The target is a PadR family transcriptional regulator from the Terrabacteria group: MISSDGIRGYNDVIILSVLSEGDSYGYAISKRIREVTEELYVIKETTLYSAFNRLEKNGLIQPYPGEVTHGKKRTYYRITEVGKTFLTDKRLEWQQTKEVVNRFMKEG

The starting binder is a nanobody, numbered sequentially along its chain: QVQLVESGGGLVQPGGSLRLSCAASGFTFDSSRVAFSGWFRQAPGQGLEAVAAIFRFSGRIYYADSVKGRFTISRDNSKNTLYLQMNSLRAEDTAVYYCAAYYSDEGSPFPVETYWGQGTLVTVSS

Folding the sequences together gives this model.
């Protein structure tokens, strides 16, 4: 399991990546992160909802009320068009970051 | 000290044009720490809507569907100023327009901070 310090700064783009697959809600997003990473990363609830607040404030995701389940409303999130553009830009930046770091860290 | 100061708002008839300016101090728009900069707007009783943005790494430009073909975002790095040229204005463009810069500390994409201007009112009315 990767440490929270080792993943810090990536939670926003991880969450946006999950939402780029389709609208979702907190528990499902957390479950998807576990599935994609084969349990290498289990995001804490407080971290997840802190990221939601930040992403919403910056216009990168938009909440909306979902289906009422067991008497409780479930908040769904969708990635916005500006959020998709941000994610694309960060993915391009990541490829360059990998290129640079790999010249020093690559074993093969 | 970081500041964003918008200007250029006002009253204009439908079909008219305005150019908004946003002068930055305390940072530069072309800094590697600015992930994107752009314009947001808020109509009375509504949430913020992203209008247009320039993304640092790719240079990609985002426009809301409602403004494509009518609005143009641009930046003059020598004046450290962001612009929004608004043509063919419509009543639904009436809003307070905010300049914003999405800023991160060097070497860390997190935490991220958005700097906001005070806003400039655009009213489109007959």

All structures and binding outcomes here are computed predictions, not measurements.

Does P111I, in the binder's CDR3 loop, raise binding?

Prediction: It does, and the mutation is kept. Proline has no steady contact, whereas isoleucine rests against the target's Gly9, Asp12 and Arg54. Its binder neighbors Phe110 and Val112 also gain contacts, suggesting that the loop settles better without this rigid proline.

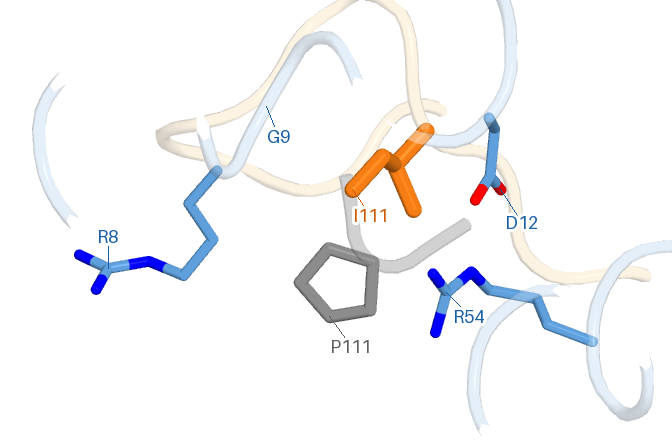
P111I near target Gly9, Asp12 and Arg54, with the old binder laid onto the new pose (old side chain gray, new orange, target residues blue). Here and below, any dashes link polar atoms that lie close in one sampled model; some don't hold up in repeat predictions, and the text doesn't count them.

Is binding stronger or weaker with F57I, in CDR2?

Prediction: Much weaker, so phenylalanine stays. Its ring lies against the target's Leu92, Glu93 and Gln96, while the isoleucine variant cannot be placed reliably. A branched side chain may cover this helix less well.

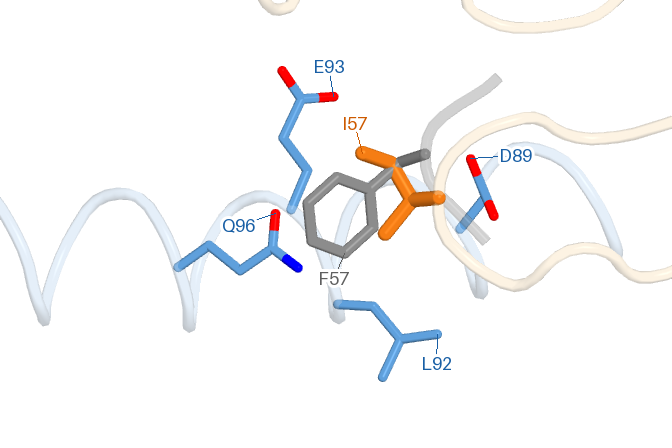
F57I beside target Leu92, Glu93 and Gln96.

What would you expect from Y102L and V112L together in CDR3?

Prediction: Probably weaker binding, and neither is kept. The leucines still touch target Asn58 and Phe86, respectively, but both positions lose their hydrogen bonds to Asn58. Either mutation could be responsible.

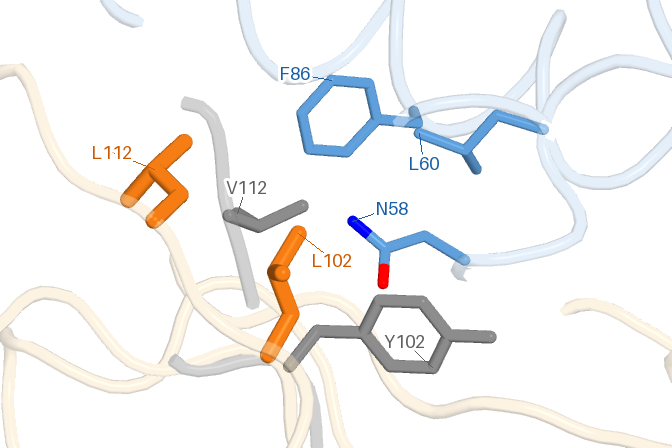
Y102L and V112L near target Asn58, Leu60 and Phe86.

Does V112W improve on the best design so far?

Prediction: It doesn't; it lowers binding and is dropped. Valine contacts target Phe86 and hydrogen-bonds through its backbone to Asn58. Tryptophan gives up both and only grazes the target, perhaps because it is too bulky for the same spot.

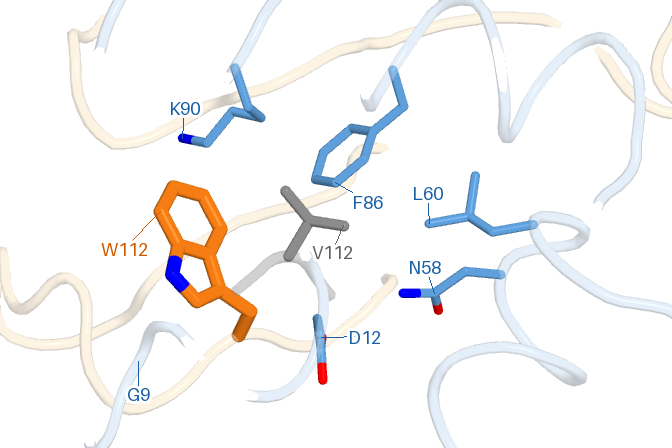
V112W among target Gly9, Asp12, Asn58, Phe86 and Lys90.

Stronger or weaker: which describes binding after F110T, in CDR3?

Prediction: Stronger, and it joins P111I. Phenylalanine touches the target's Tyr10, Val13, Lys90 and Trp94. Threonine instead meets target Arg54 and hydrogen-bonds to the backbone of Gly9, while binder Pro109 gains contact with Gly9 and Tyr10. The smaller, uncharged residue may let the loop fit more closely.

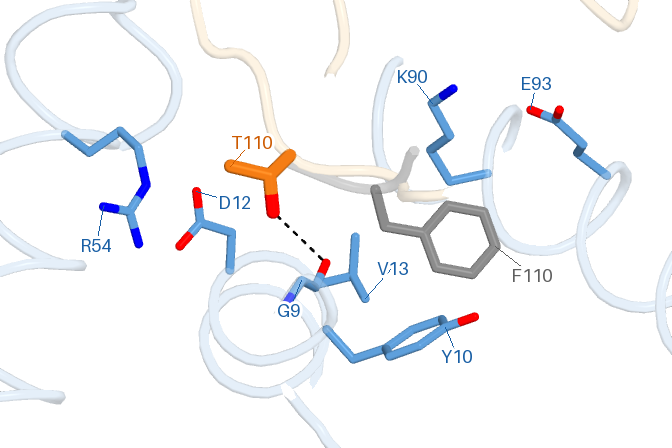
F110T with target Gly9, Tyr10, Val13, Arg54 and Lys90.

What should happen when CDR3 receives Y103L and D105E?

Prediction: Expect stronger binding; both are carried forward. Neither position has a steady target contact before or after this step, so the contacts don't explain the gain.

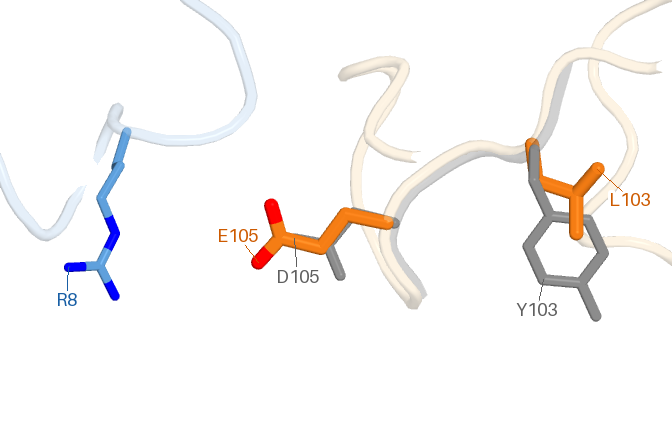
Y103L and D105E, shown with target Arg8.

Does R60K, in CDR2, strengthen binding?

Prediction: It doesn't; binding is flat, and arginine stays. Lysine trades contact with target Thr88 for Thr85 on the same helix. One long, positive side chain seems to serve about as well as the other.

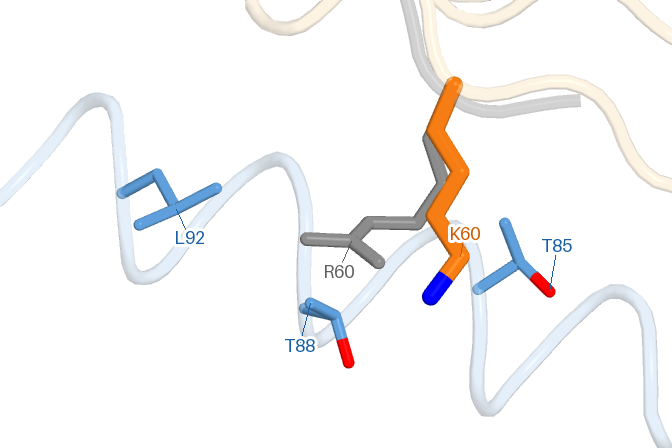
R60K near target Thr85 and Thr88.

Is binding stronger or weaker with the CDR3 pair P109A and T110I?

Prediction: Neither; it is about equal, and the pair is set aside. Alanine loses proline's contact with target Tyr10 but forms a backbone hydrogen bond with Gly9. Isoleucine loses threonine's bond to Gly9, yet touches target Gly9, Asp12 and Arg54. These gains and losses may cancel.

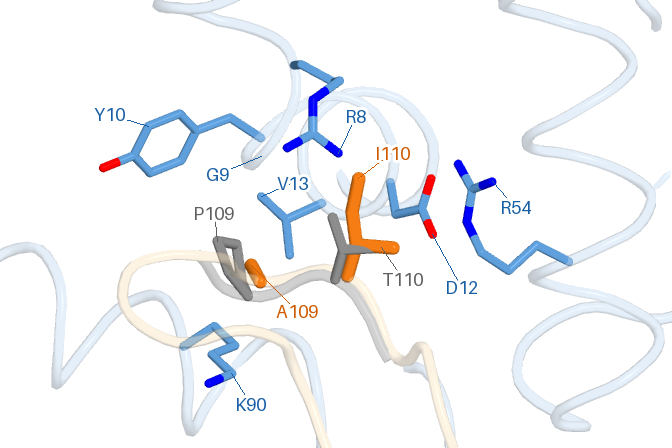
P109A and T110I beside target Gly9, Tyr10, Asp12 and Arg54.

What would you expect of Y62R, in CDR2?

Prediction: Likely much weaker binding, so tyrosine remains. Its ring lies against target Glu81 and Val82. Arginine forms a salt bridge with Glu81 but loses Val82, suggesting that a charge pair cannot replace the ring's hydrophobic contact.

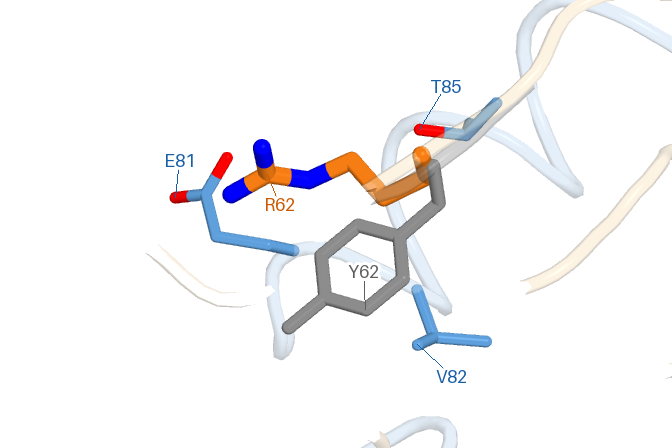
Y62R next to target Glu81, Val82 and Thr85.

Do F55L and F57H, both in CDR2, raise binding?

Prediction: They don't; they lower it sharply and are discarded. Binder Phe55 covers target Thr85, Phe86 and Asp89, and binder Phe57 continues along that helix. With a smaller leucine and a more polar histidine, no dependable binding arrangement emerges. Their separate effects are unknown.

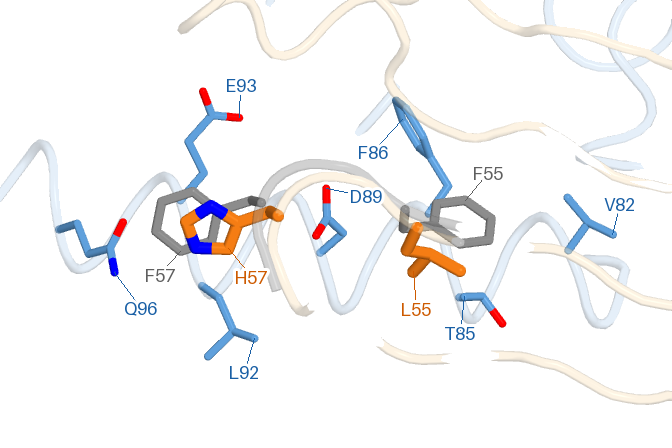
F55L and F57H along target Thr85, Phe86, Asp89, Leu92 and Gln96.

Stronger or weaker: where do S104L and P109A, in CDR3, leave binding?

Prediction: About equal, so the best design so far stands. Leucine reaches target Phe86, where serine has no steady contact. Alanine again bonds to the target's Gly9 backbone but loses proline's contacts with Tyr10 and Lys90, possibly offsetting any gain.

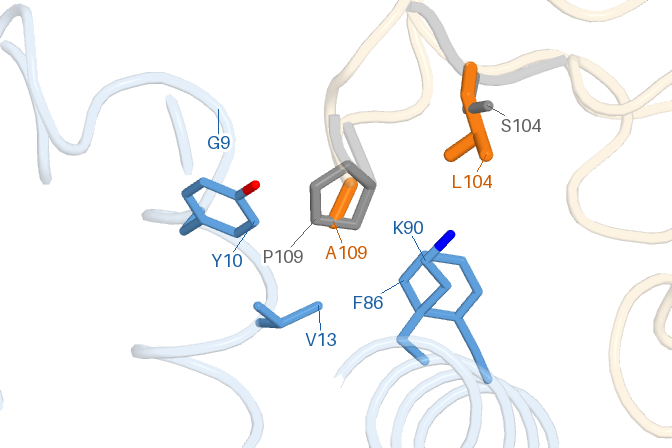
S104L and P109A with target Gly9, Tyr10, Phe86 and Lys90.

What happens if R56Y in CDR2 is combined with S108D in CDR3?

Prediction: Expect far weaker binding; neither is kept. Binder Arg56 forms a salt bridge with target Glu93, despite the like charge of nearby Lys90, while tyrosine merely brushes Asp89. Binder Asp108 swaps serine's Gly9 contact for a salt bridge with target Arg8. Losing the Glu93 bridge may matter, but this step doesn't isolate it.

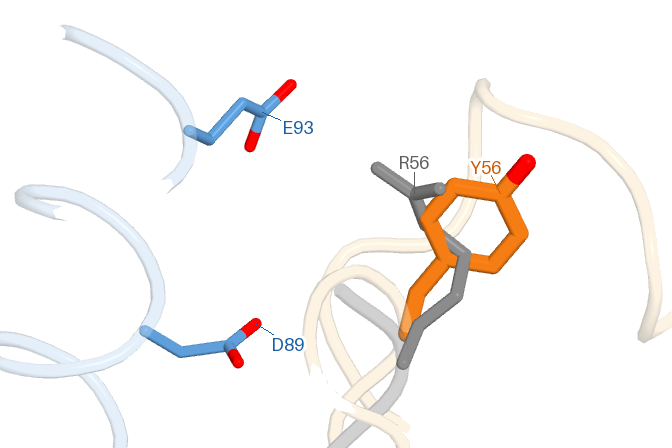
R56Y near target Asp89 and Glu93.

Does pairing R60N in CDR2 with I111E in CDR3 improve binding?

Prediction: It doesn't; binding falls steeply, and both are dropped. Asparagine retains little of arginine's contact with target Thr88. Binder Ile111, by now resting on target Asn58 and Phe86, gives way to a glutamate that pairs with target Arg54 but sits near the negative Asp12. Repulsion and lost hydrophobic contact could both contribute.

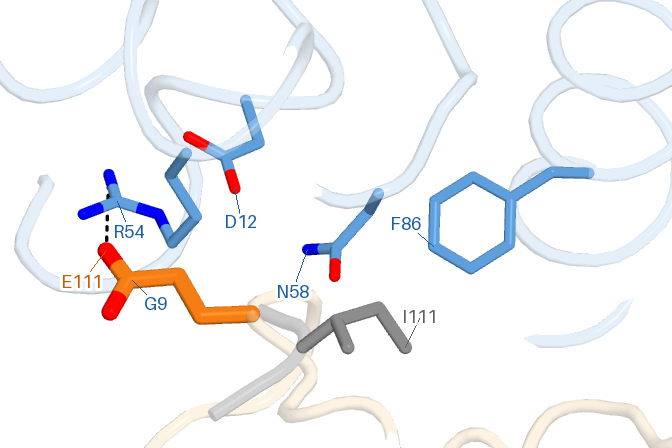
I111E among target Asp12, Arg54, Asn58 and Phe86.

Is binding stronger or weaker with F36I in CDR1 and F57N in CDR2?

Prediction: Far weaker, so both phenylalanines stay. Binder Phe36 contacts a hydrophobic patch of target Leu60, Val82 and Phe86, while binder Phe57 lies over target Leu92, Glu93 and Gln96. Without these rings, the binder's position is too uncertain to assign new contacts.

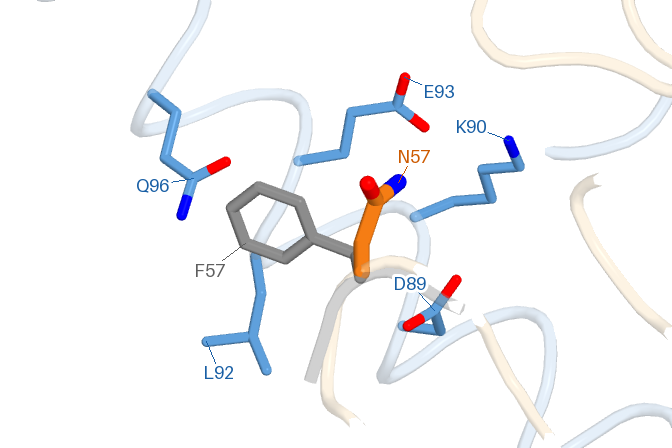
F57N beside target Asp89, Leu92, Glu93 and Gln96.

What would you expect from F55N in CDR2 together with S108L in CDR3?

Prediction: Likely much weaker binding, and neither is carried forward. Asparagine keeps phenylalanine's contact with target Asp89 but loses Thr85 and Phe86, and binder Phe36 comes away from target Leu60 and Phe86. Leucine adds target Arg8 to serine's Gly9 contact. Uncovering the hydrophobic patch is a plausible cause, though either mutation could contribute.

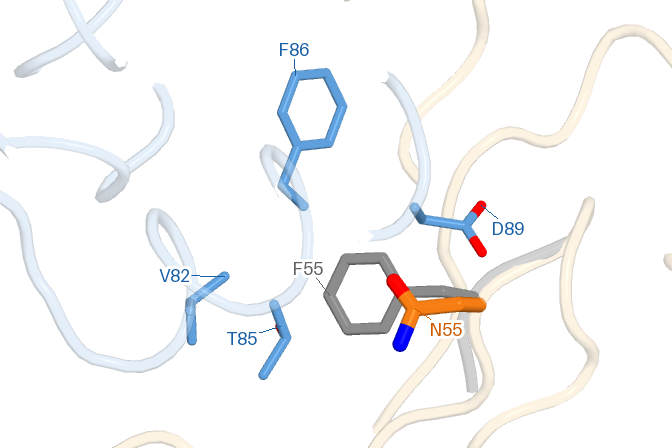
F55N near target Val82, Thr85, Phe86 and Asp89.

Does T110D, in CDR3, raise binding?

Prediction: It doesn't; it lowers it greatly, and threonine stays. Aspartate forms a salt bridge with target Arg8 but gives up the Gly9 hydrogen bond and the Arg54 contact. Binder Phe36, Arg60 and Pro109 also lose contacts, so the charge may pull the binder into a poorer position.

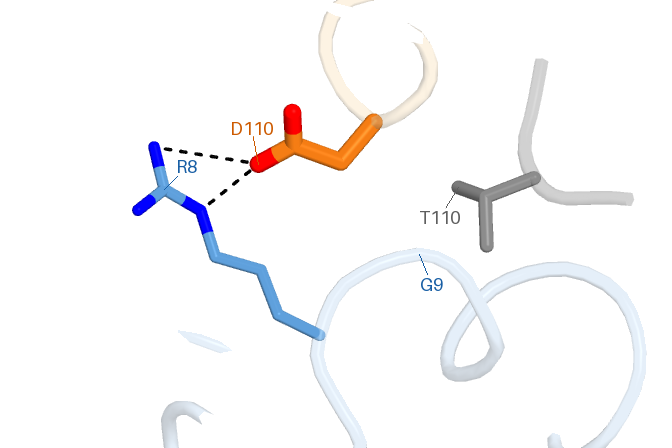
T110D near target Arg8 and Gly9, with the old binder laid onto the new pose.

Stronger or weaker: how is binding with A35L, in CDR1?

Prediction: Much weaker, and the mutation is discarded. Leucine presses against target Phe86, which alanine only skims, but binder Phe36, Arg60 and Pro109 lose target Val82, Thr88 and Gly9, respectively. Although other contacts form, the extra bulk may shift the interface unfavorably.

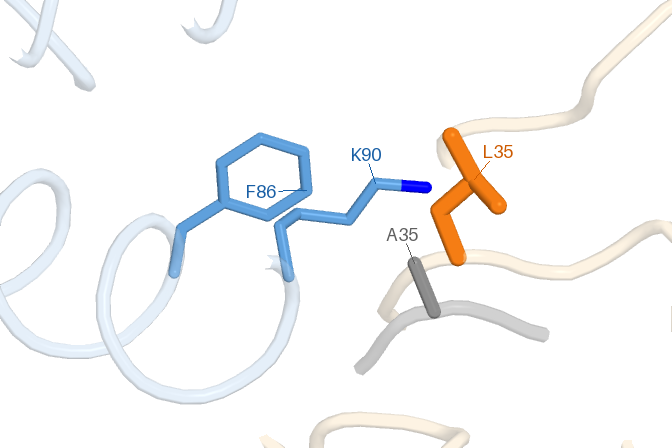
A35L next to target Phe86 and Lys90.

What should happen when CDR3 receives S104L and P109F?

Prediction: Expect stronger binding; both are kept. Leucine again reaches target Phe86. Phenylalanine retains proline's contacts with target Tyr10, Val13 and Lys90, adds Glu93 and Trp94, and bonds backbone to backbone with Gly9. Since S104L with alanine at 109 leaves predicted binding flat, the ring probably makes the difference.

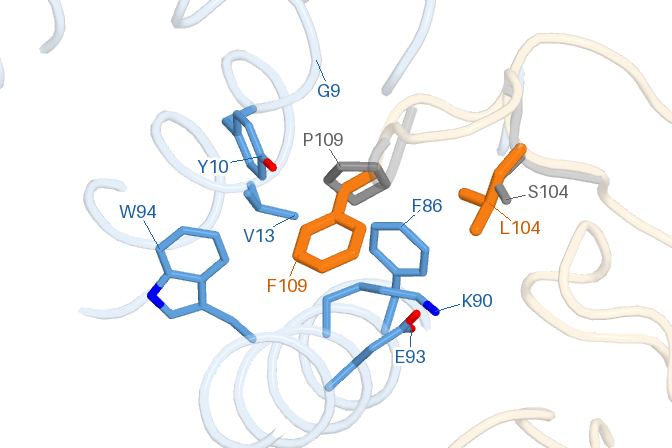
S104L and P109F with target Gly9, Tyr10, Val13, Phe86, Lys90, Glu93 and Trp94.

Do F57Y in CDR2 and Y102R in CDR3 together raise binding?

Prediction: They don't; they lower it, and neither is kept. Binder Tyr57 retains phenylalanine's contacts with target Leu92 and Glu93 and now hydrogen-bonds to Gln96. Binder Arg102 still touches target Asn58 and adds a hydrogen bond to its backbone. These contacts offer no clear reason for the decline.

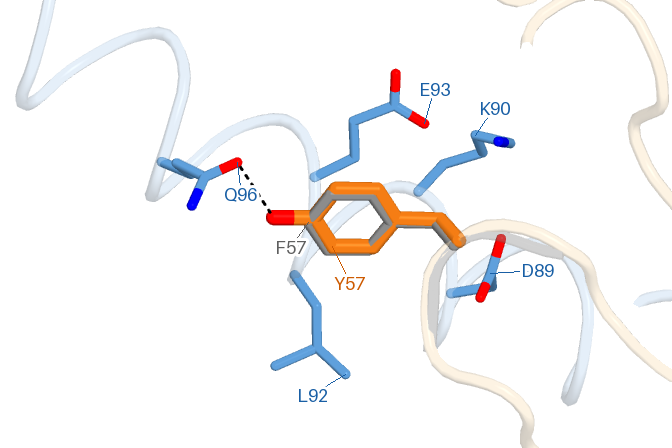
F57Y beside target Leu92, Glu93 and Gln96.

The best design overall carries Y103L, S104L, D105E, P109F, F110T and P111I, all in CDR3. It is predicted to bind far better than the starting nanobody, through a confidently modelled interface. Its sequence is: QVQLVESGGGLVQPGGSLRLSCAASGFTFDSSRVAFSGWFRQAPGQGLEAVAAIFRFSGRIYYADSVKGRFTISRDNSKNTLYLQMNSLRAEDTAVYYCAAYLLEEGSFTIVETYWGQGTLVTVSS

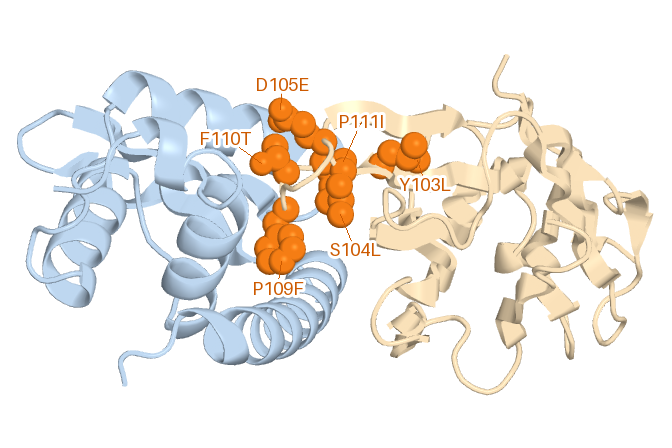
The whole final complex, with the target pale blue, the binder pale orange and the side chains that differ from the start shown as orange spheres.

So what does this target want from a binder? The predictions favor aromatic rings along the target helix that runs through Glu81 to Gln96. Binder Tyr62 covers target Glu81 and Val82, binder Phe36 and Phe55 meet target Phe86, and binder Phe57 lies over target Leu92, Glu93 and Gln96. Alongside them, binder Ser58 hydrogen-bonds to target Asp89, and either arginine or lysine suits position 60.

In CDR3, the predictions favor a large hydrophobic ring at 109 to reach target Tyr10, Val13 and Trp94, a compact, uncharged residue such as threonine at 110, and a hydrophobic one such as isoleucine at 111. They argue against replacing Phe57 or Tyr62, adding bulk at 35, or placing tryptophan at 112. They also discourage trading existing contacts for a charge pair: the variants that put a charge at 62, 108, 110 or 111 all gain a salt bridge, yet all are predicted to bind far more weakly.